Q: What is the target, and where does the binder sit?

A: It is a Roadblock/LAMTOR2 domain-containing protein from Thiosocius teredinicola. The binder, a nanobody, sits against its N-terminal helix, neighboring strands and C-terminal end. All structures and binding effects here are computed predictions, not measurements.

Q: The target sequence is: MNAKSNVKEVMNKKLKPILSELRNFSNDIEAAAVMSRDGINIASVMDDTVDPDRLGAMCASLLSLGDKTSAELKRGKLKQVLIEGEQGCILMVQIGQRAVLAVVSKPTSNLGMVFLEAKKTVKTIIDSKLI

The starting nanobody, our first incumbent, is: QVQLVESGGGLVQPGGSLRLSCAASGFTLSDYFNYWVRQAPGKGPEWLSHMDPDGSEIKYTDSVKGRFTISRDNAKNTLYLQMNSLKPDDTAVYYCVAVDPIDTDLEYWGQGTQVTVSS

How are residues numbered?

A: Sequentially along each chain, without an antibody numbering scheme. Mutations are always in the binder, and each variant is built on the incumbent, the best design so far.

Q: Take P101Y+D103S in CDR3. P101 rests on target M11, and D103 grazes target R98. Would this variant be a predicted improvement?

A: No, a setback, and it has no reliable pose. Proline may hold the loop in shape, though the two mutations cannot be separated.

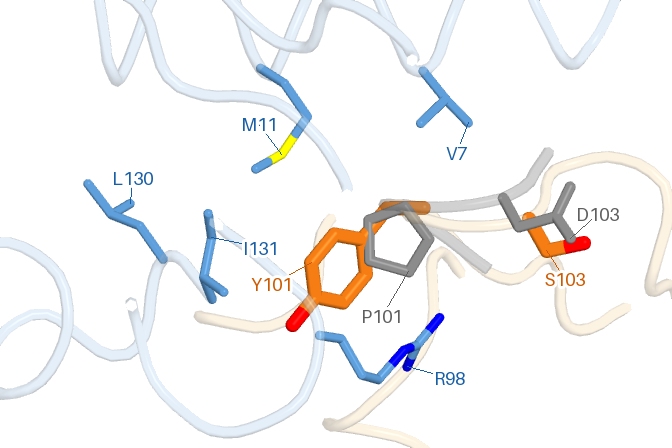
P101Y+D103S near target M11 and R98, with old side chains gray, new ones orange and target residues blue. In every panel, a dashed line is a polar contact in that particular model; the text counts only contacts that most of the models share.

Q: In CDR1, Y35 packs against target A3 and hydrogen-bonds to its backbone. In CDR2, D52 touches target V10 and forms a salt bridge with K14. Is Y35F+D52W predicted to be less sticky?

A: Yes, much less, with no dependable placement. Tryptophan removes a charge partner for target K14 and may crowd the helix.

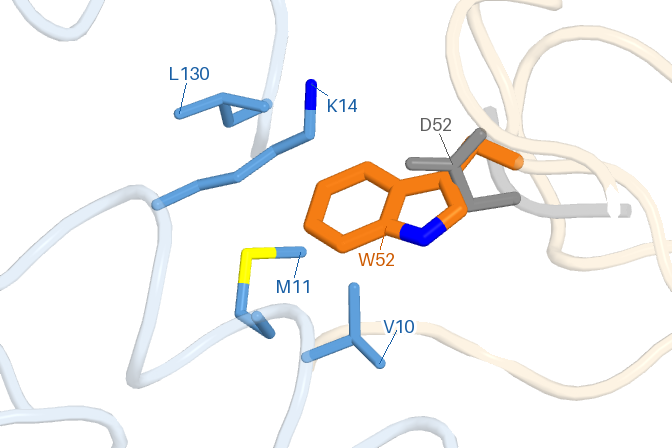
D52W beside target V10, M11 and K14.

Q: D103 has little contact, while T104 lies against target K4 and V7. Where does D103Y+T104S stand in predicted binding?

A: About level with the incumbent. Y103 reaches target S36 and I40 and hydrogen-bonds to D38, while S104 keeps only V7. Binder Y35 loses its backbone hydrogen bond, so gains and losses may cancel.

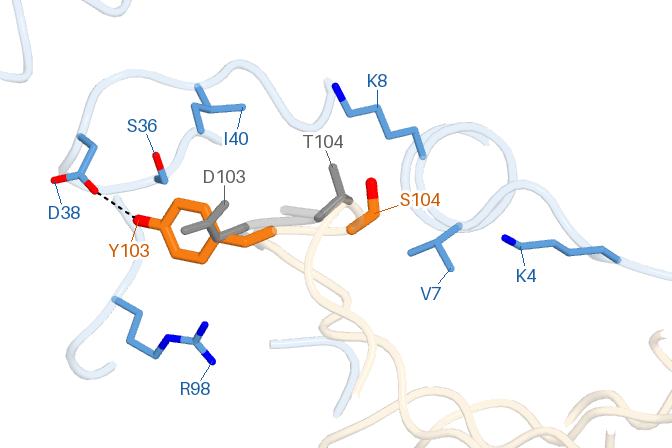
D103Y+T104S among target K4, V7, S36, D38 and I40.

Q: Does P101M+D103G+T104D, changing the loop over target M11, K4 and V7, weaken or strengthen the modeled grip?

A: It weakens it greatly, and the pose is uncertain. Losing proline and adding glycine could loosen CDR3, and aspartate is a poor partner for the nonpolar target V7.

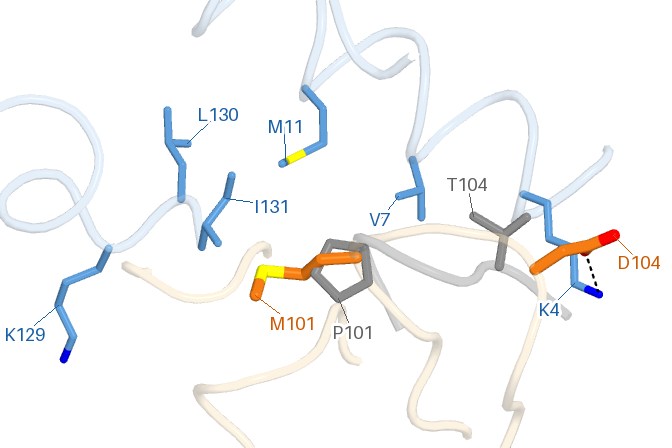
P101M and T104D near target K4, V7 and M11.

Q: P101 and T104 lie along the helix, and I102 nestles among target S36, I42, R98 and I131. Predict the consequence of P101W+I102Y+T104Q.

A: Probably far weaker engagement. No trustworthy arrangement emerges, perhaps because three larger side chains overfill the space.

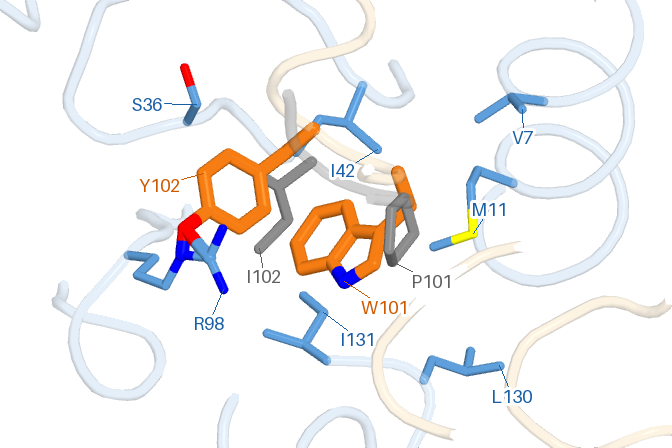
I102Y and P101W near target M11, I42, R98 and I131.

Q: T104 touches target K4 and V7, and D105 forms a salt bridge with K4. Would T104L+D105R improve on the incumbent?

A: No, it is a predicted setback, without a settled pose. Arginine puts positive charge beside a target lysine, a plausible cause, though leucine may also fit poorly.

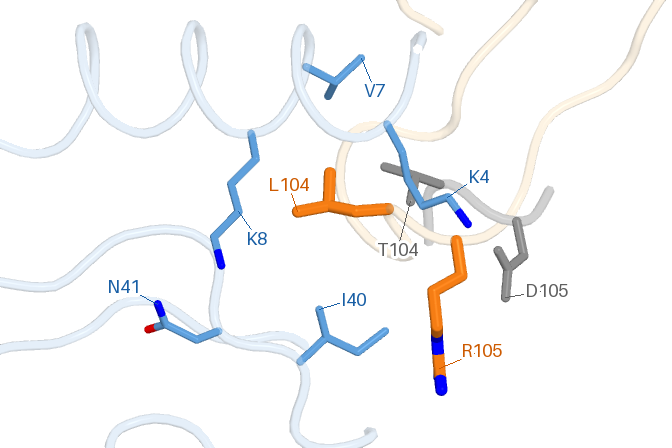
T104L+D105R near target K4, V7 and K8.

Q: E57 touches target V10 and pairs with K13, T104 meets target K4 and V7, and E107 pairs with K4. Does E57D+T104V+E107M make the binder less sticky?

A: No, it is predicted to be stickier and becomes the incumbent. V104 adds target K8, M107 packs against K4, and D57 keeps V10 but loses the K13 bridge in this model. Binder Y35 gains a hydrogen bond to target N6. Valine has threonine's shape without the hydroxyl, which may suit target V7 and the lysines' hydrocarbon stems, but the three mutations share the credit.

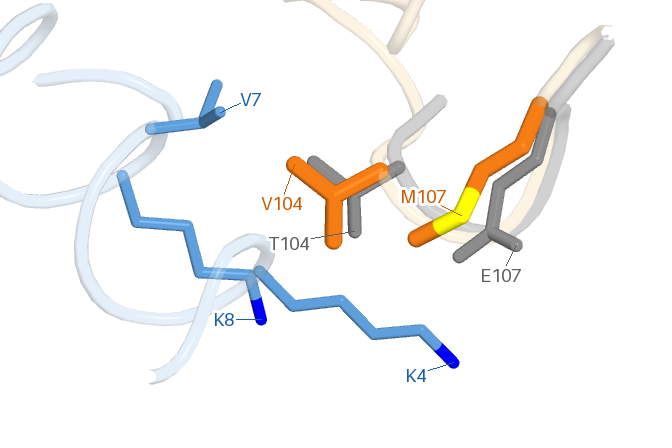
T104V and E107M beside target K4, V7 and K8.

Q: D100 forms a salt bridge with target R98, and I102 packs against target S36, I42 and R98. Where does D100G+I102T stand?

A: Far behind in predicted binding, with no credible pose. Removing both a charge pair and nonpolar bulk probably unseats this part of CDR3.

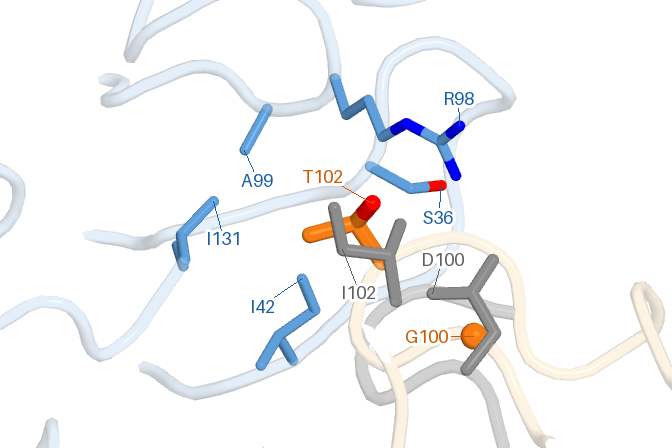
D100G+I102T near target S36, I42 and R98.

Q: D57 touches target V10, I102 sits by target I42, and M107 lies on target K4. Does D57E+I102L+M107E weaken or strengthen the grip?

A: The modeled grip weakens. E57 regains target K13, but E107 only brushes A3, and L102 trades S36 for I131. Leucine's different branching may matter, as may undoing two carried mutations.

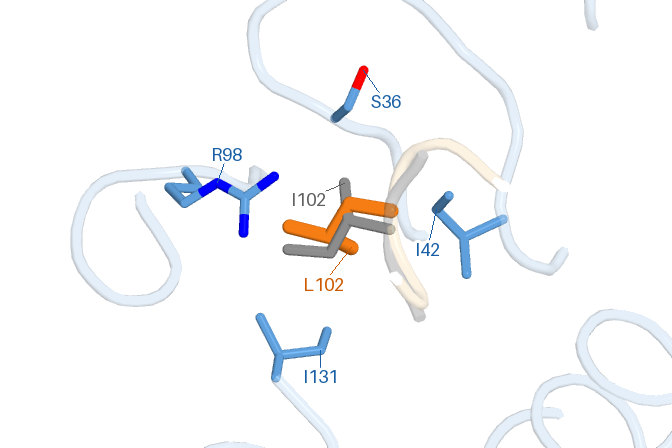
I102L among target S36, I42, R98 and I131.

Q: P53 barely reaches target K129, while V104 covers target K4, V7 and K8. What do you predict for P53L+V104W?

A: Probably weaker engagement. L53 packs against target K129 and I131, and W104 extends to I40 and I42. However, binder D103, M107 and K59 lose contacts, suggesting that the added bulk displaces existing interactions.

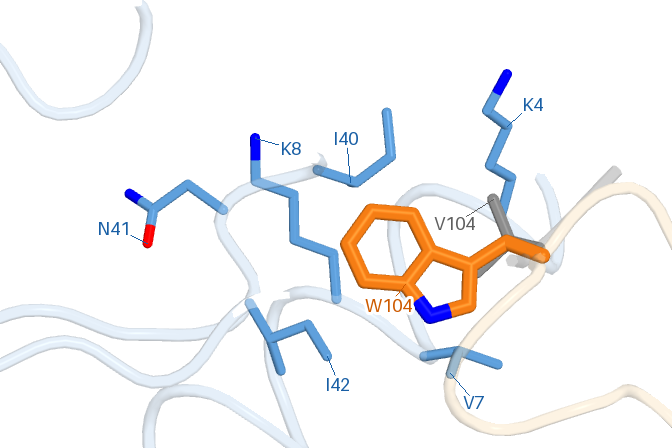
V104W near target K4, V7, K8, I40 and I42.

Q: F33 covers target V7, V10 and M11, D57 touches V10, and D100 pairs with R98. Would F33W+D57T+D100N improve our hit?

A: No, a large predicted setback, with an unreliable pose. Tryptophan may be too big for that patch, and asparagine lacks the charge to pair with target R98.

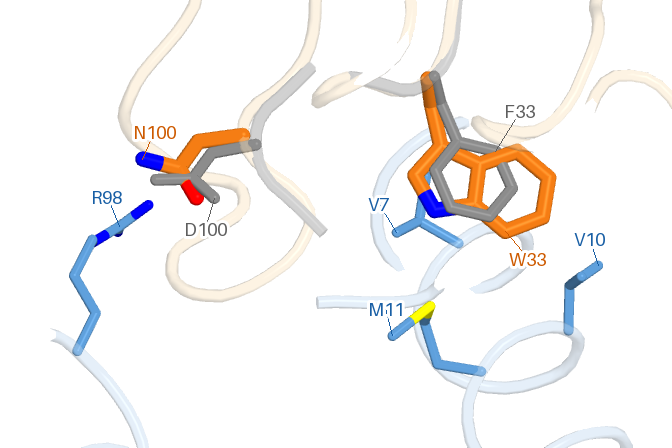
F33W and D100N near target V7, V10, M11 and R98, with the variant laid onto the earlier design's pose.

Q: F33 sits on that same patch, and binder K59 hydrogen-bonds to target N6. Is F33L+K59R less sticky?

A: Yes, much less in the prediction, which cannot place it securely. Both larger and smaller replacements for F33 fare badly, suggesting that phenylalanine fits closely, although neither comes alone.

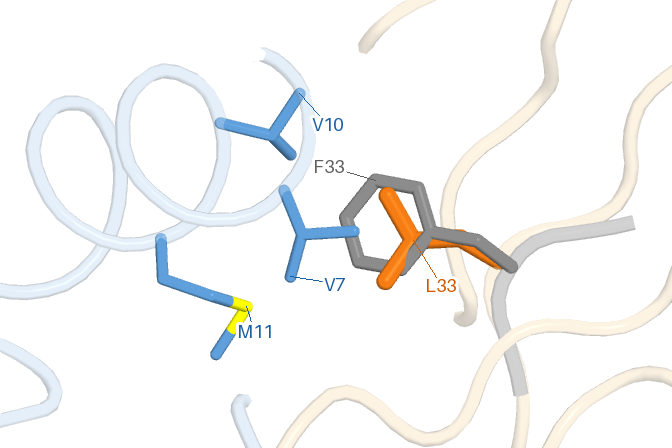
F33L facing target V7, V10 and M11.

Q: D54 forms a salt bridge with target K14, and L106 skims target R98. Where does D54Q+L106I stand?

A: Ahead in predicted binding, so both mutations carry forward. Q54 hydrogen-bonds to target K14 and the backbone of K129, while I106 makes no consistent contact. The longer amide may help by spanning the helix and the C-terminal end, though I106 could act through loop shape.

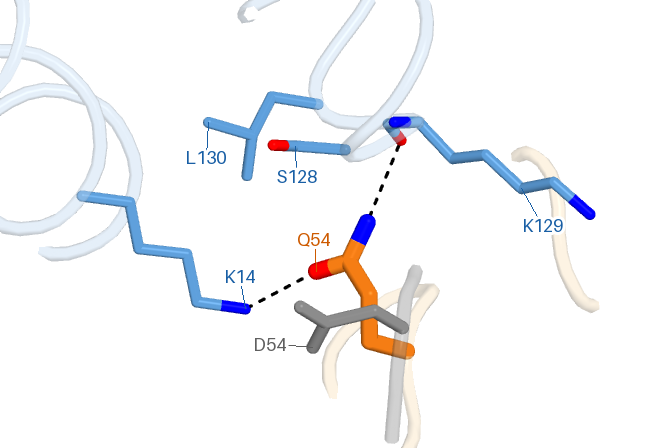
D54Q near target K14, S128 and K129.

Q: D52 pairs with target K14, and S56 hydrogen-bonds to it. Does D52E+S56R weaken or strengthen the grip?

A: Neither; the predicted grip is essentially unchanged, and the incumbent stays. E52 keeps the salt bridge, while R56 just brushes target D127, S128 and K129. Binder D57 also pairs with target K14, perhaps offsetting several lost hydrogen bonds.

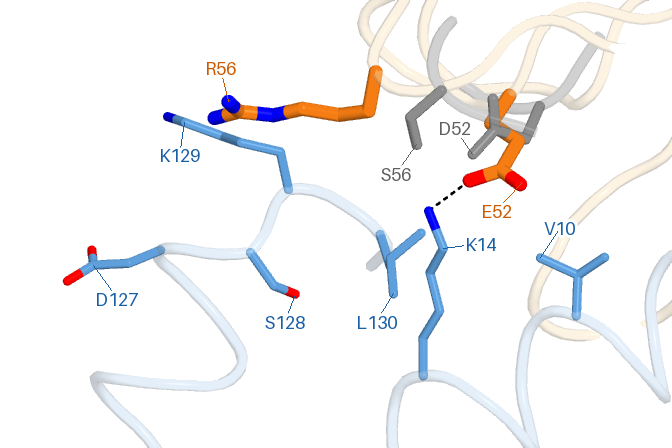
D52E+S56R near target K14, D127, S128 and K129.

Q: D31 and I106 have no steady partners, while Q54 links target K14 and K129. Predict the consequence of D31I+Q54D+I106L.

A: Probably weaker engagement. D54 recovers its salt bridge but loses target K129, L106 grazes R98, and I31 finds no lasting contact. This reverses the carried pair and supports its value, though D31I could contribute.

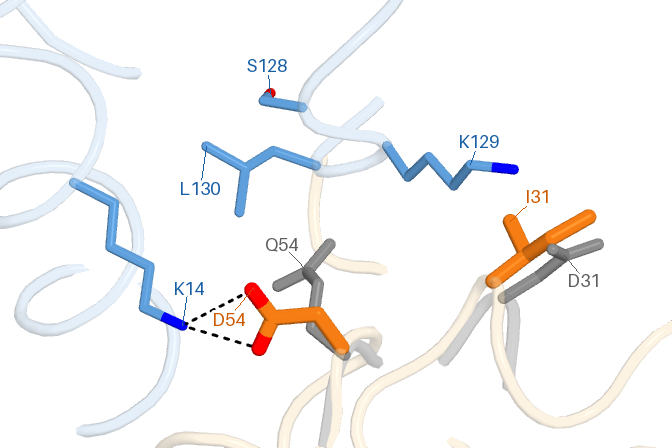
Q54D and D31I with target K14, S128 and K129.

Q: In the incumbent's model, D57 touches target V10 and pairs with K13, while D105 pairs with target K4. Would D57G+D105S be an improvement?

A: No, a major predicted setback. G57 loses steady contact, and S105 scarcely reaches target K4. Losing two acidic partners for the helix's lysines is the likely reason.

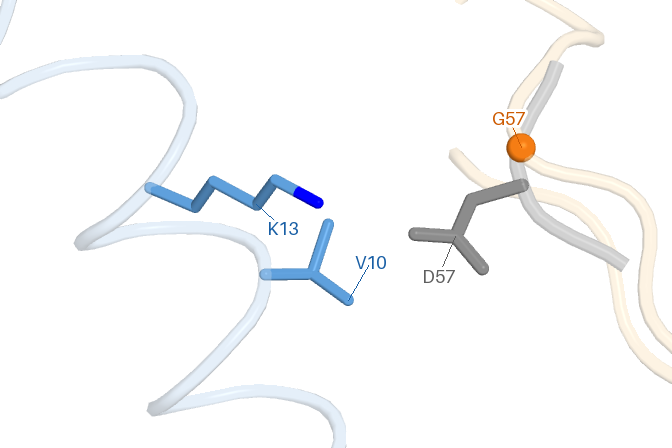
D57G near target V10 and K13.

Q: Y35 packs against target A3 and V7 and hydrogen-bonds to N6 and the A3 backbone. D105 pairs with target K4. Is Y35I+D105E less sticky?

A: No, it is predicted to be stickier and becomes the incumbent. I35 keeps only packing on target A3, while E105 both pairs with and packs against K4. Binder W47 and H50 now pack against target N6. A smaller residue at 35 may let them settle closer, and glutamate's length may suit the lysine, but neither mutation is isolated.

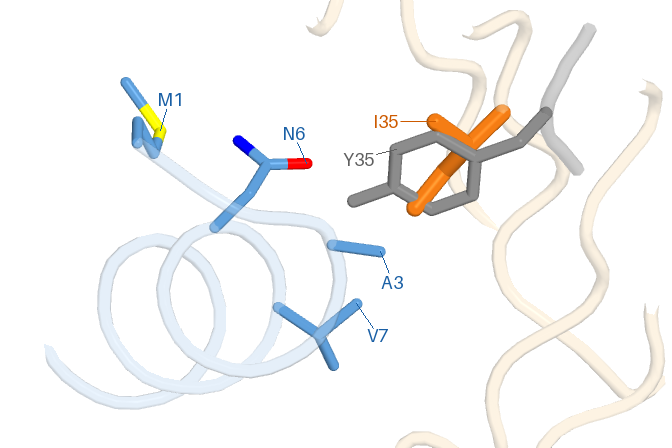
Y35I near target A3, N6 and V7.

Q: Which design is best overall?

A: That one, carrying Y35I+D54Q+E57D+T104V+D105E+L106I+E107M. Its predicted binding is far better than the start's, and its modeled interface is confident. Its sequence is: QVQLVESGGGLVQPGGSLRLSCAASGFTLSDYFNIWVRQAPGKGPEWLSHMDPQGSDIKYTDSVKGRFTISRDNAKNTLYLQMNSLKPDDTAVYYCVAVDPIDVEIMYWGQGTQVTVSS

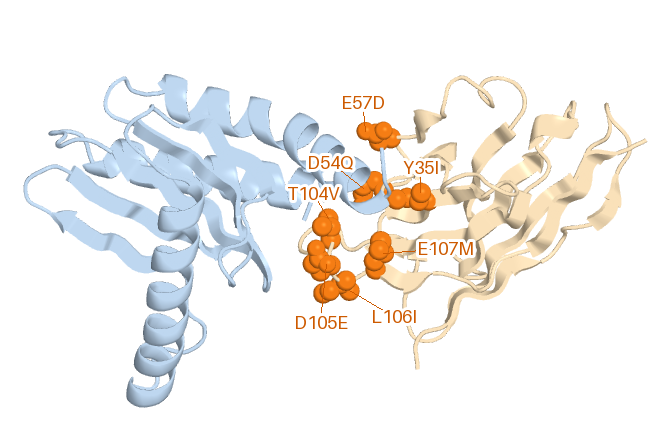
The final complex, target pale blue and binder pale orange, with side chains that differ from the start as orange spheres.

Q: What does this target want from a binder?

A: The predictions favor closely fitting nonpolar side chains flanked by acids. Binder F33 covers target V7, V10 and M11, with P101 on M11 and V104 on K4, V7 and K8. I102 sits among target S36, I42, R98 and I131, and M107 lies against target K4.

The favored acids are binder D52 and D57 at target K14, D100 at target R98, and E105 at target K4. Binder W47 and H50 hydrogen-bond to target N6, I35 touches target A3, and Q54 reaches target K129.

Because the mutations come in groups, individual preferences remain inferences. The predictions argue against large aromatics at binder positions 52, 101, 102 and 104, against replacing F33, and against removing the negative charge at 57, 100 or 105. Extra contact area alone does not bring stronger predicted binding.